The starting design is a 113-residue nanobody that finds no confident pose on its target, a bAvd-like domain-containing protein from Gammaproteobacteria. All structures and binding outcomes here are in silico predictions, not measurements. Residues are numbered sequentially along each chain, not by an antibody scheme.

Target: MSSKAERHFDARQSLAIIDRYDEAAGYIYQRVQQSPKRHGRYRDKLLDAVLAVPGLLYAAAKSGQVSRLYVADAALAELRWLLRFAAHKDRRIISHHQQTHAEVLLAEVGKMLGEWIKKKTAR

Starting nanobody: QVQLQESGGGLVQPGGSLRLSCAASGTIVGTSVMGWYRQAPGKERELVASILNTGFTLYAESVEGRFTISRDNVKNTLYLQMNSLKPEDTAMYYCRDFSSNSWGQGTQVTVSS

Modelled complex:
Amino acid sequence: MSSKAERHFDARQSLAIIDRYDEAAGYIYQRVQQSPKRHGRYRDKLLDAVLAVPGLLYAAAKSGQVSRLYVADAALAELRWLLRFAAHKDRRIISHHQQTHAEVLLAEVGKMLGEWIKKKTAR
Amino acid sequence: QVQLQESGGGLVQPGGSLRLSCAASGTIVGTSVMGWYRQAPGKERELVASILNTGFTLYAESVEGRFTISRDNVKNTLYLQMNSLKPEDTAMYYCRDFSSNSWGQGTQVTVSS
């Protein structure tokens, strides 16, 4: 009974977060795709990091394991670092404004994930 | 449902100041990710300033140092203090609650000599 209710809760959380992440991912994807081709290796790494997040959230929901939520949270942290790296003046793969906008969109995603973790760890 | 109402726009001279307000209901400004966007004629709506649920603030480069986002949790209201206004700040300004993905109707800011 509690396991079934827990599974439904986790499924709803993952879907809500992934729905919100779509805006952030779409924004990042478009801006990075428009970047200069000389940064191809970093661009591919950034895009890989962007596209990996939904799978990690689905895995967390399906398993019910809080450890998988921490993996997803770490993936968001890596993505934020990659955005800051991409916005650096020496690289300018994206602009500072674009990096800031993406950070705000990801902040809501991070808040939702943090709330999910908090509920799973019984506060 | 979440409702957001902006106010405080108007006509000012370059170098002037305005304070925009966004009164919220159906959401808690103090625990939400909130932001101000602006849209000038013929341009895309752009993020100007945001305040994270943690209280950290982020600004577009074009307004950093001139604009300040803040909130009043008692009044459940988001603010944008705009100083040293320039003609390029002329736009319709919108409040957004990221948590509910809700937008206000906007308030016009016009900076003209």

The variant with glycine in place of Ser99, in the binder's CDR3, is predicted to have lower affinity. Neither version settles on the target, so no contact explains the difference.

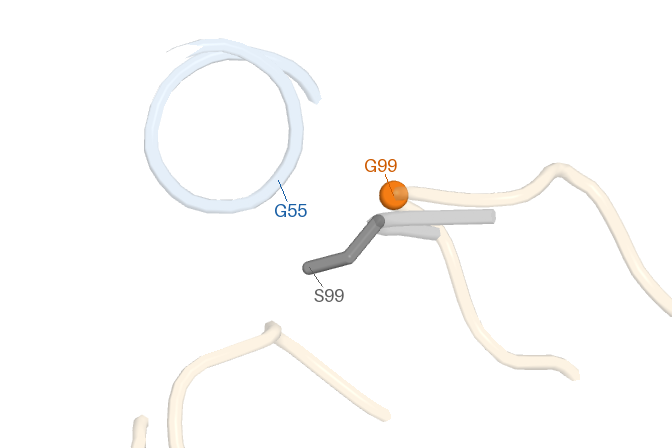
Glycine in place of Ser99 near target Gly55, old binder overlaid on the new pose, with the old side chain gray, the new orange and target residues blue. Throughout, dashed lines are the polar contacts of just the one model drawn; only those that persist from model to model count as bonds in the text.

With isoleucine in place of Val33 in CDR1 and serine in place of Asn53 in CDR2, predicted binding is reduced. The placement stays uncertain, and the two effects cannot be separated.

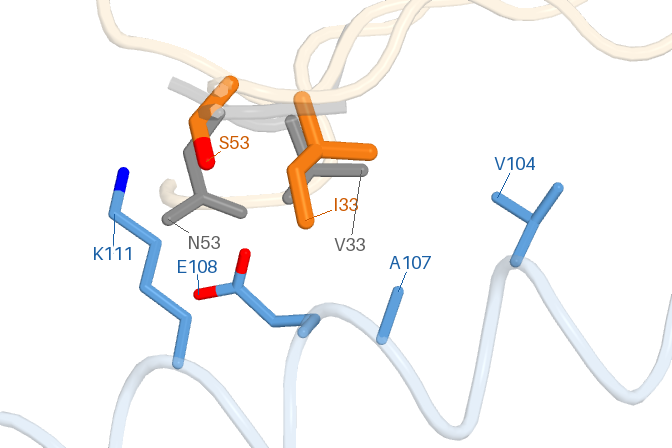
Isoleucine at 33 and serine at 53, with target Val104, Ala107, Glu108 and Lys111.

Tyrosine in place of Ser50, in CDR2, leaves the modelled hold looser. The added aromatic ring brings no defined interface.

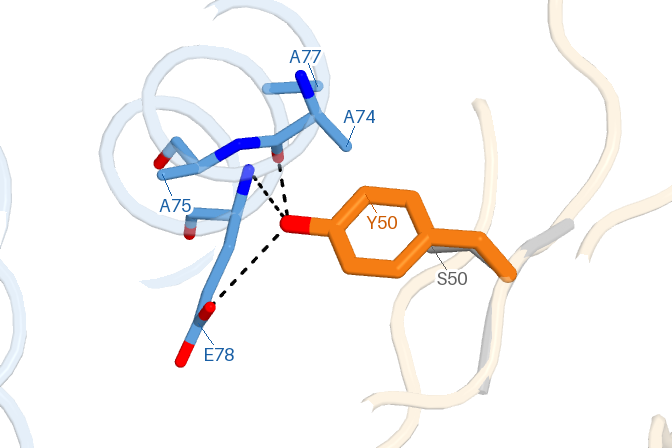
Tyrosine at 50 near target Ala74, Ala75, Ala77 and Glu78, with the old binder overlaid.

Methionine in place of Phe98, in CDR3, likely makes a poorer binder. A flexible chain replaces a rigid ring, again without a reliable pose. The starting design remains the parent sequence.

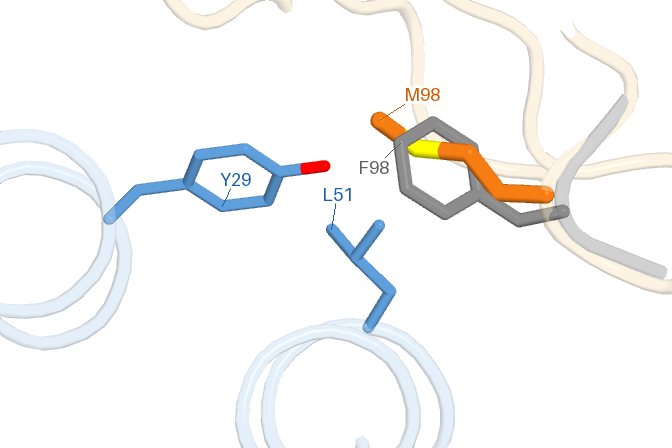
Methionine at 98 near target Tyr29 and Leu51, with the old binder overlaid.

The predicted outcome for serine in place of Gly30, in CDR1, together with glycine in place of Ser99 is a large gain. The nanobody now docks, although Ser30 makes no lasting contact and Gly99 only grazes the target's Arg20 and Glu108. Since Gly99 alone did not help, Ser30 appears to contribute, perhaps by shaping its loop. Both mutations enter the parent sequence.

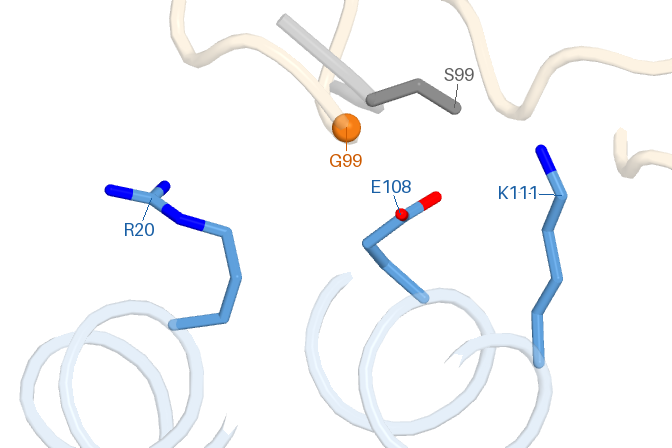
Glycine in place of Ser99, with target Arg20, Glu108 and Lys111.

Lysine in place of Val33 is computed to be a strongly affinity-reducing change. Valine rests against the target's Glu108, and lysine might seem a natural partner for that acid, yet the pose dissolves. A close fit probably matters more here than charge pairing.

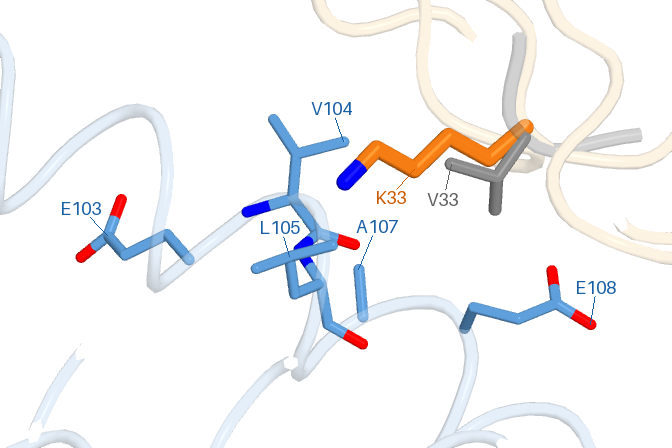
Lysine at 33, overlaid on the parent pose near target Val104, Ala107 and Glu108.

With phenylalanine in place of Asn53, predicted binding falls sharply. Asparagine lies against the target's Lys111, whereas the variant has no dependable placement. A bulky, nonpolar ring may be a poor neighbour for the lysine's charged tip.

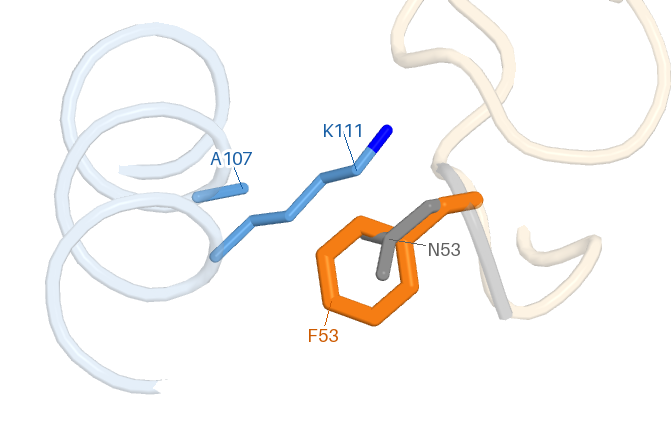
Phenylalanine at 53, with target Ala107 and Lys111.

Serine in place of Asn101, in CDR3, loosens the modelled hold. Packing against the target's Arg20 gives way to a hydrogen bond with the same residue, which apparently does not repay the contact surface lost.

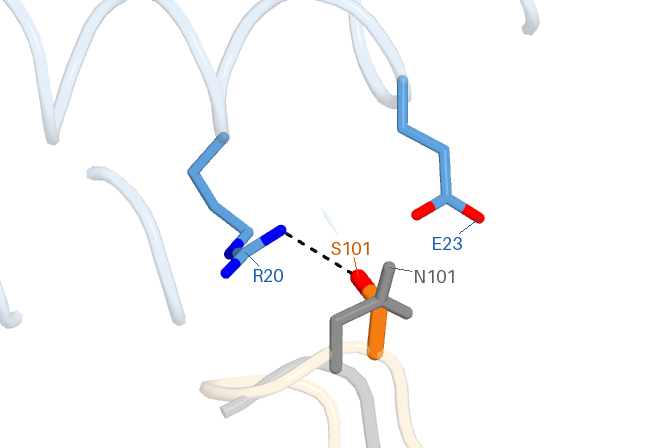
Serine at 101, with target Arg20 and Glu23.

Tyrosine in place of Arg96, in CDR3, likely makes a far poorer binder. The arginine forms a salt bridge with the target's Glu23 while sitting close to the like charge of Arg20. Tyrosine removes both attraction and repulsion, and the docking is lost, suggesting that the bridge outweighs the awkward neighbour.

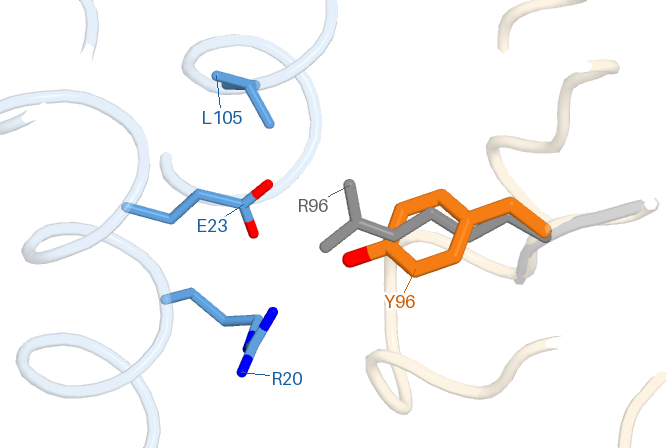
Tyrosine at 96, overlaid on the parent pose near target Arg20, Glu23 and Leu105.

The computed outcome for threonine in place of Asn53 is a large loss. The contact with the target's Lys111 goes, along with any defined pose. Being small and polar is evidently not enough, and threonine may lack asparagine's reach or backbone preferences.

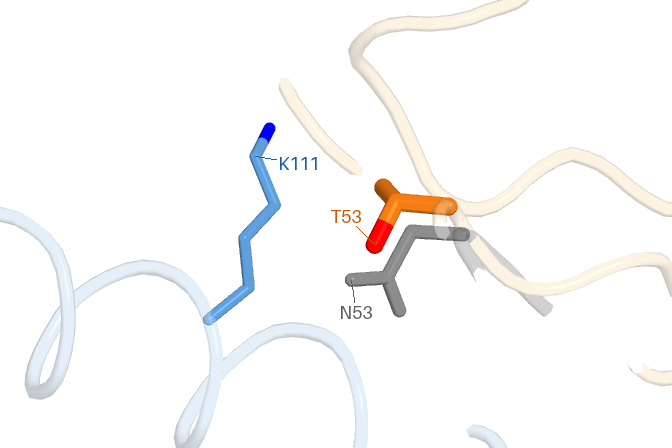
Threonine at 53, with target Lys111.

Tryptophan in place of Thr31, in CDR1, is predicted to lower affinity greatly. Thr31 hydrogen-bonds to the target's Lys111 through the backbone, a bond tryptophan could in principle keep. The variant nevertheless finds no settled position, perhaps because the large ring rearranges the loop.

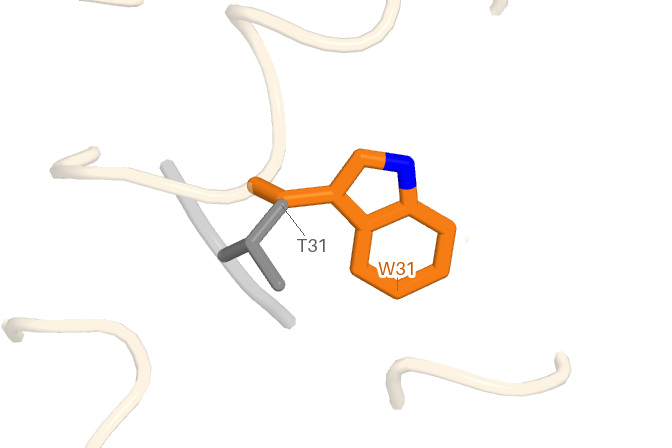
Tryptophan at 31, overlaid on the parent pose, with no target residue close enough to draw.

With threonine in place of Ile28, in CDR1, predicted binding is enhanced. Neither residue touches the target consistently, but the binder's framework Leu47 gains a backbone hydrogen bond to the target's His97. The effect looks indirect, possibly a small shift in seating. Thr28 joins the parent sequence.

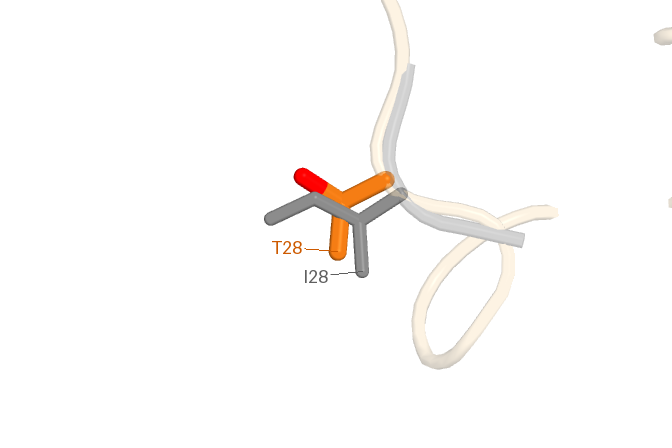
Threonine at 28, with no target residue close enough to draw.

Serine in place of Gly99, restoring the original residue, leaves the modelled hold much looser. Glycine only brushes the target's Arg20 and Glu108, while serine hydrogen-bonds to Glu108 and Lys111. Those bonds do not explain a loss, but the loop may need glycine's backbone freedom or lack of bulk. Gly99 therefore matters once the other mutations are present.

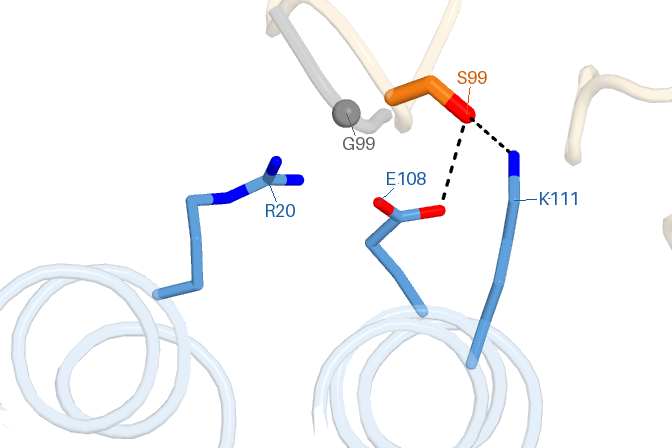
Serine at 99, with target Arg20, Glu108 and Lys111.

Threonine in place of Val33 likely makes a much poorer binder. The shape hardly changes, with a hydroxyl replacing a methyl, yet the packing on the target's Glu108 disappears along with the pose. The position seems to need nonpolar character as well as compactness.

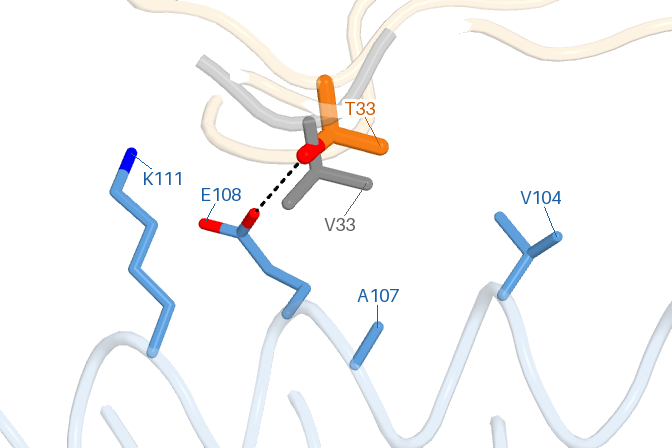
Threonine at 33, with target Val104, Ala107, Glu108 and Lys111.

The predicted outcome for glutamine in place of Phe98 is a heavy loss. The ring lies across the target's Val104, Leu105 and Glu108, and the residue also makes a backbone hydrogen bond to Arg20. With glutamine no clear docking remains, presumably because a polar amide cannot cover this largely hydrophobic patch.

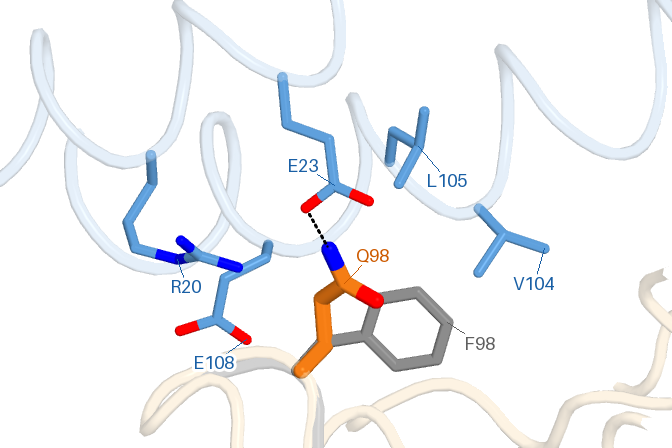
Glutamine at 98, with target Arg20, Glu23, Val104, Leu105 and Glu108.

The variant with leucine in place of Val33 and asparagine in place of Gly99 has far lower computed affinity. Both parent residues lie by the target's Glu108, and both replacements are larger, so crowding could explain why the pose is lost. Either mutation, or both, could be responsible.

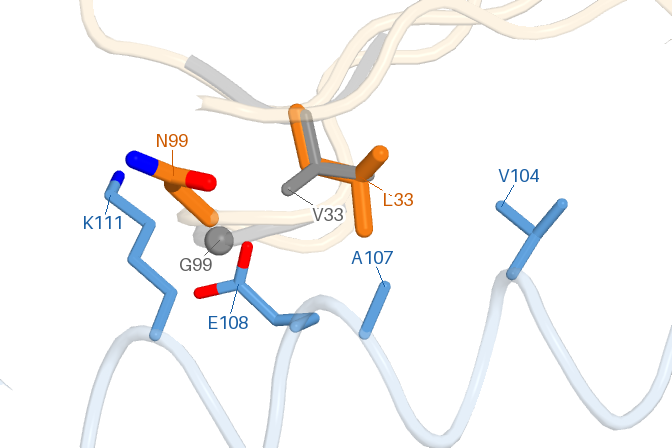
Leucine at 33 and asparagine at 99, overlaid on the parent pose near target Val104, Ala107, Glu108 and Lys111.

With aspartate in place of Asn53, predicted binding is greatly enhanced. The residue packs against the target's Lys111 as before. Aspartate keeps the asparagine shape that phenylalanine and threonine lacked and adds a negative charge beside the lysine, so electrostatic attraction is a plausible cause, although no salt bridge is seen. Asp53 is carried into the parent sequence.

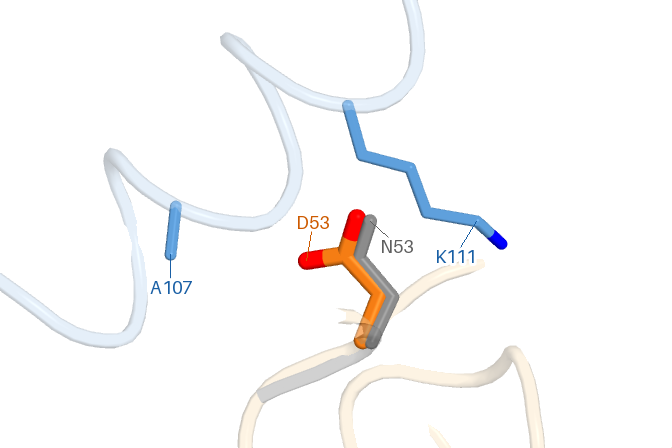
Aspartate at 53, with target Ala107 and Lys111.

Serine in place of Gly99, now alongside Asp53, leaves the modelled hold far looser. Serine replaces glycine's light touch with a hydrogen bond to the target's Glu108, but the binder's Asn101 loses its packing on Arg20. This suggests that a side chain at 99 displaces the neighbouring stretch of CDR3.

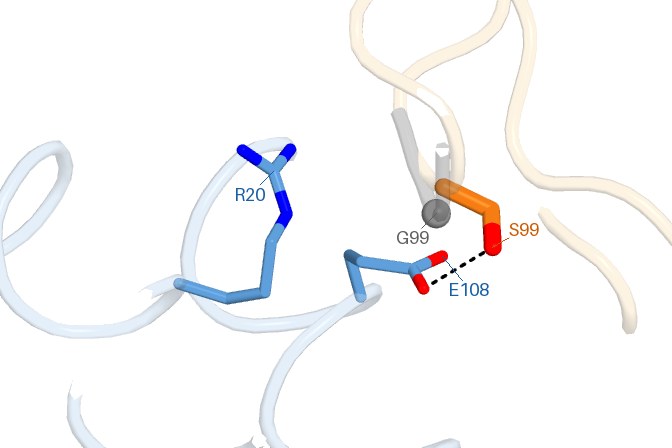
Serine at 99, with target Arg20 and Glu108.

The best design overall carries Thr28, Ser30, Asp53 and Gly99. It has a confidently modelled interface and is predicted to bind far better than the starting nanobody.

Best design: QVQLQESGGGLVQPGGSLRLSCAASGTTVSTSVMGWYRQAPGKERELVASILDTGFTLYAESVEGRFTISRDNVKNTLYLQMNSLKPEDTAMYYCRDFGSNSWGQGTQVTVSS

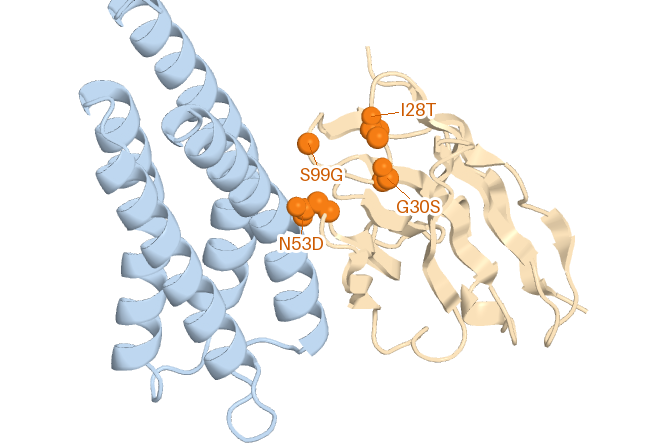
The whole complex, target pale blue and binder pale orange, with side chains that differ from the start as orange spheres.

On this target, the predictions favor nonpolar cover for the helical face running from His97 to Lys111, with complementary charges at its edges. The binder's Phe98 covers the target's Val104, Leu105 and Glu108, and a compact, nonpolar Val33 also meets Glu108. Around them, the binder's Leu47, Ser50, Leu52 and Leu58 pack along the target's Thr100, His101, Val104 and Ala107, while the binder's Tyr37 packs against and hydrogen-bonds to His101. These supporting positions were not varied in the docked design, so their preferences remain open.

At the edges, the target's Lys111 is best served by aspartate at binder position 53 and by the backbone bond from Thr31. Its Glu23 favors arginine at 96, and its Arg20 asparagine over serine at 101. The loops do best with glycine at 99, alongside Ser30 and Thr28, which seem to act indirectly. The predictions argue against polar replacements at 33 or 98, large rings at 31 or 53, threonine at 53, giving up the salt bridge at 96, and trading glycine or existing packing for a new hydrogen bond.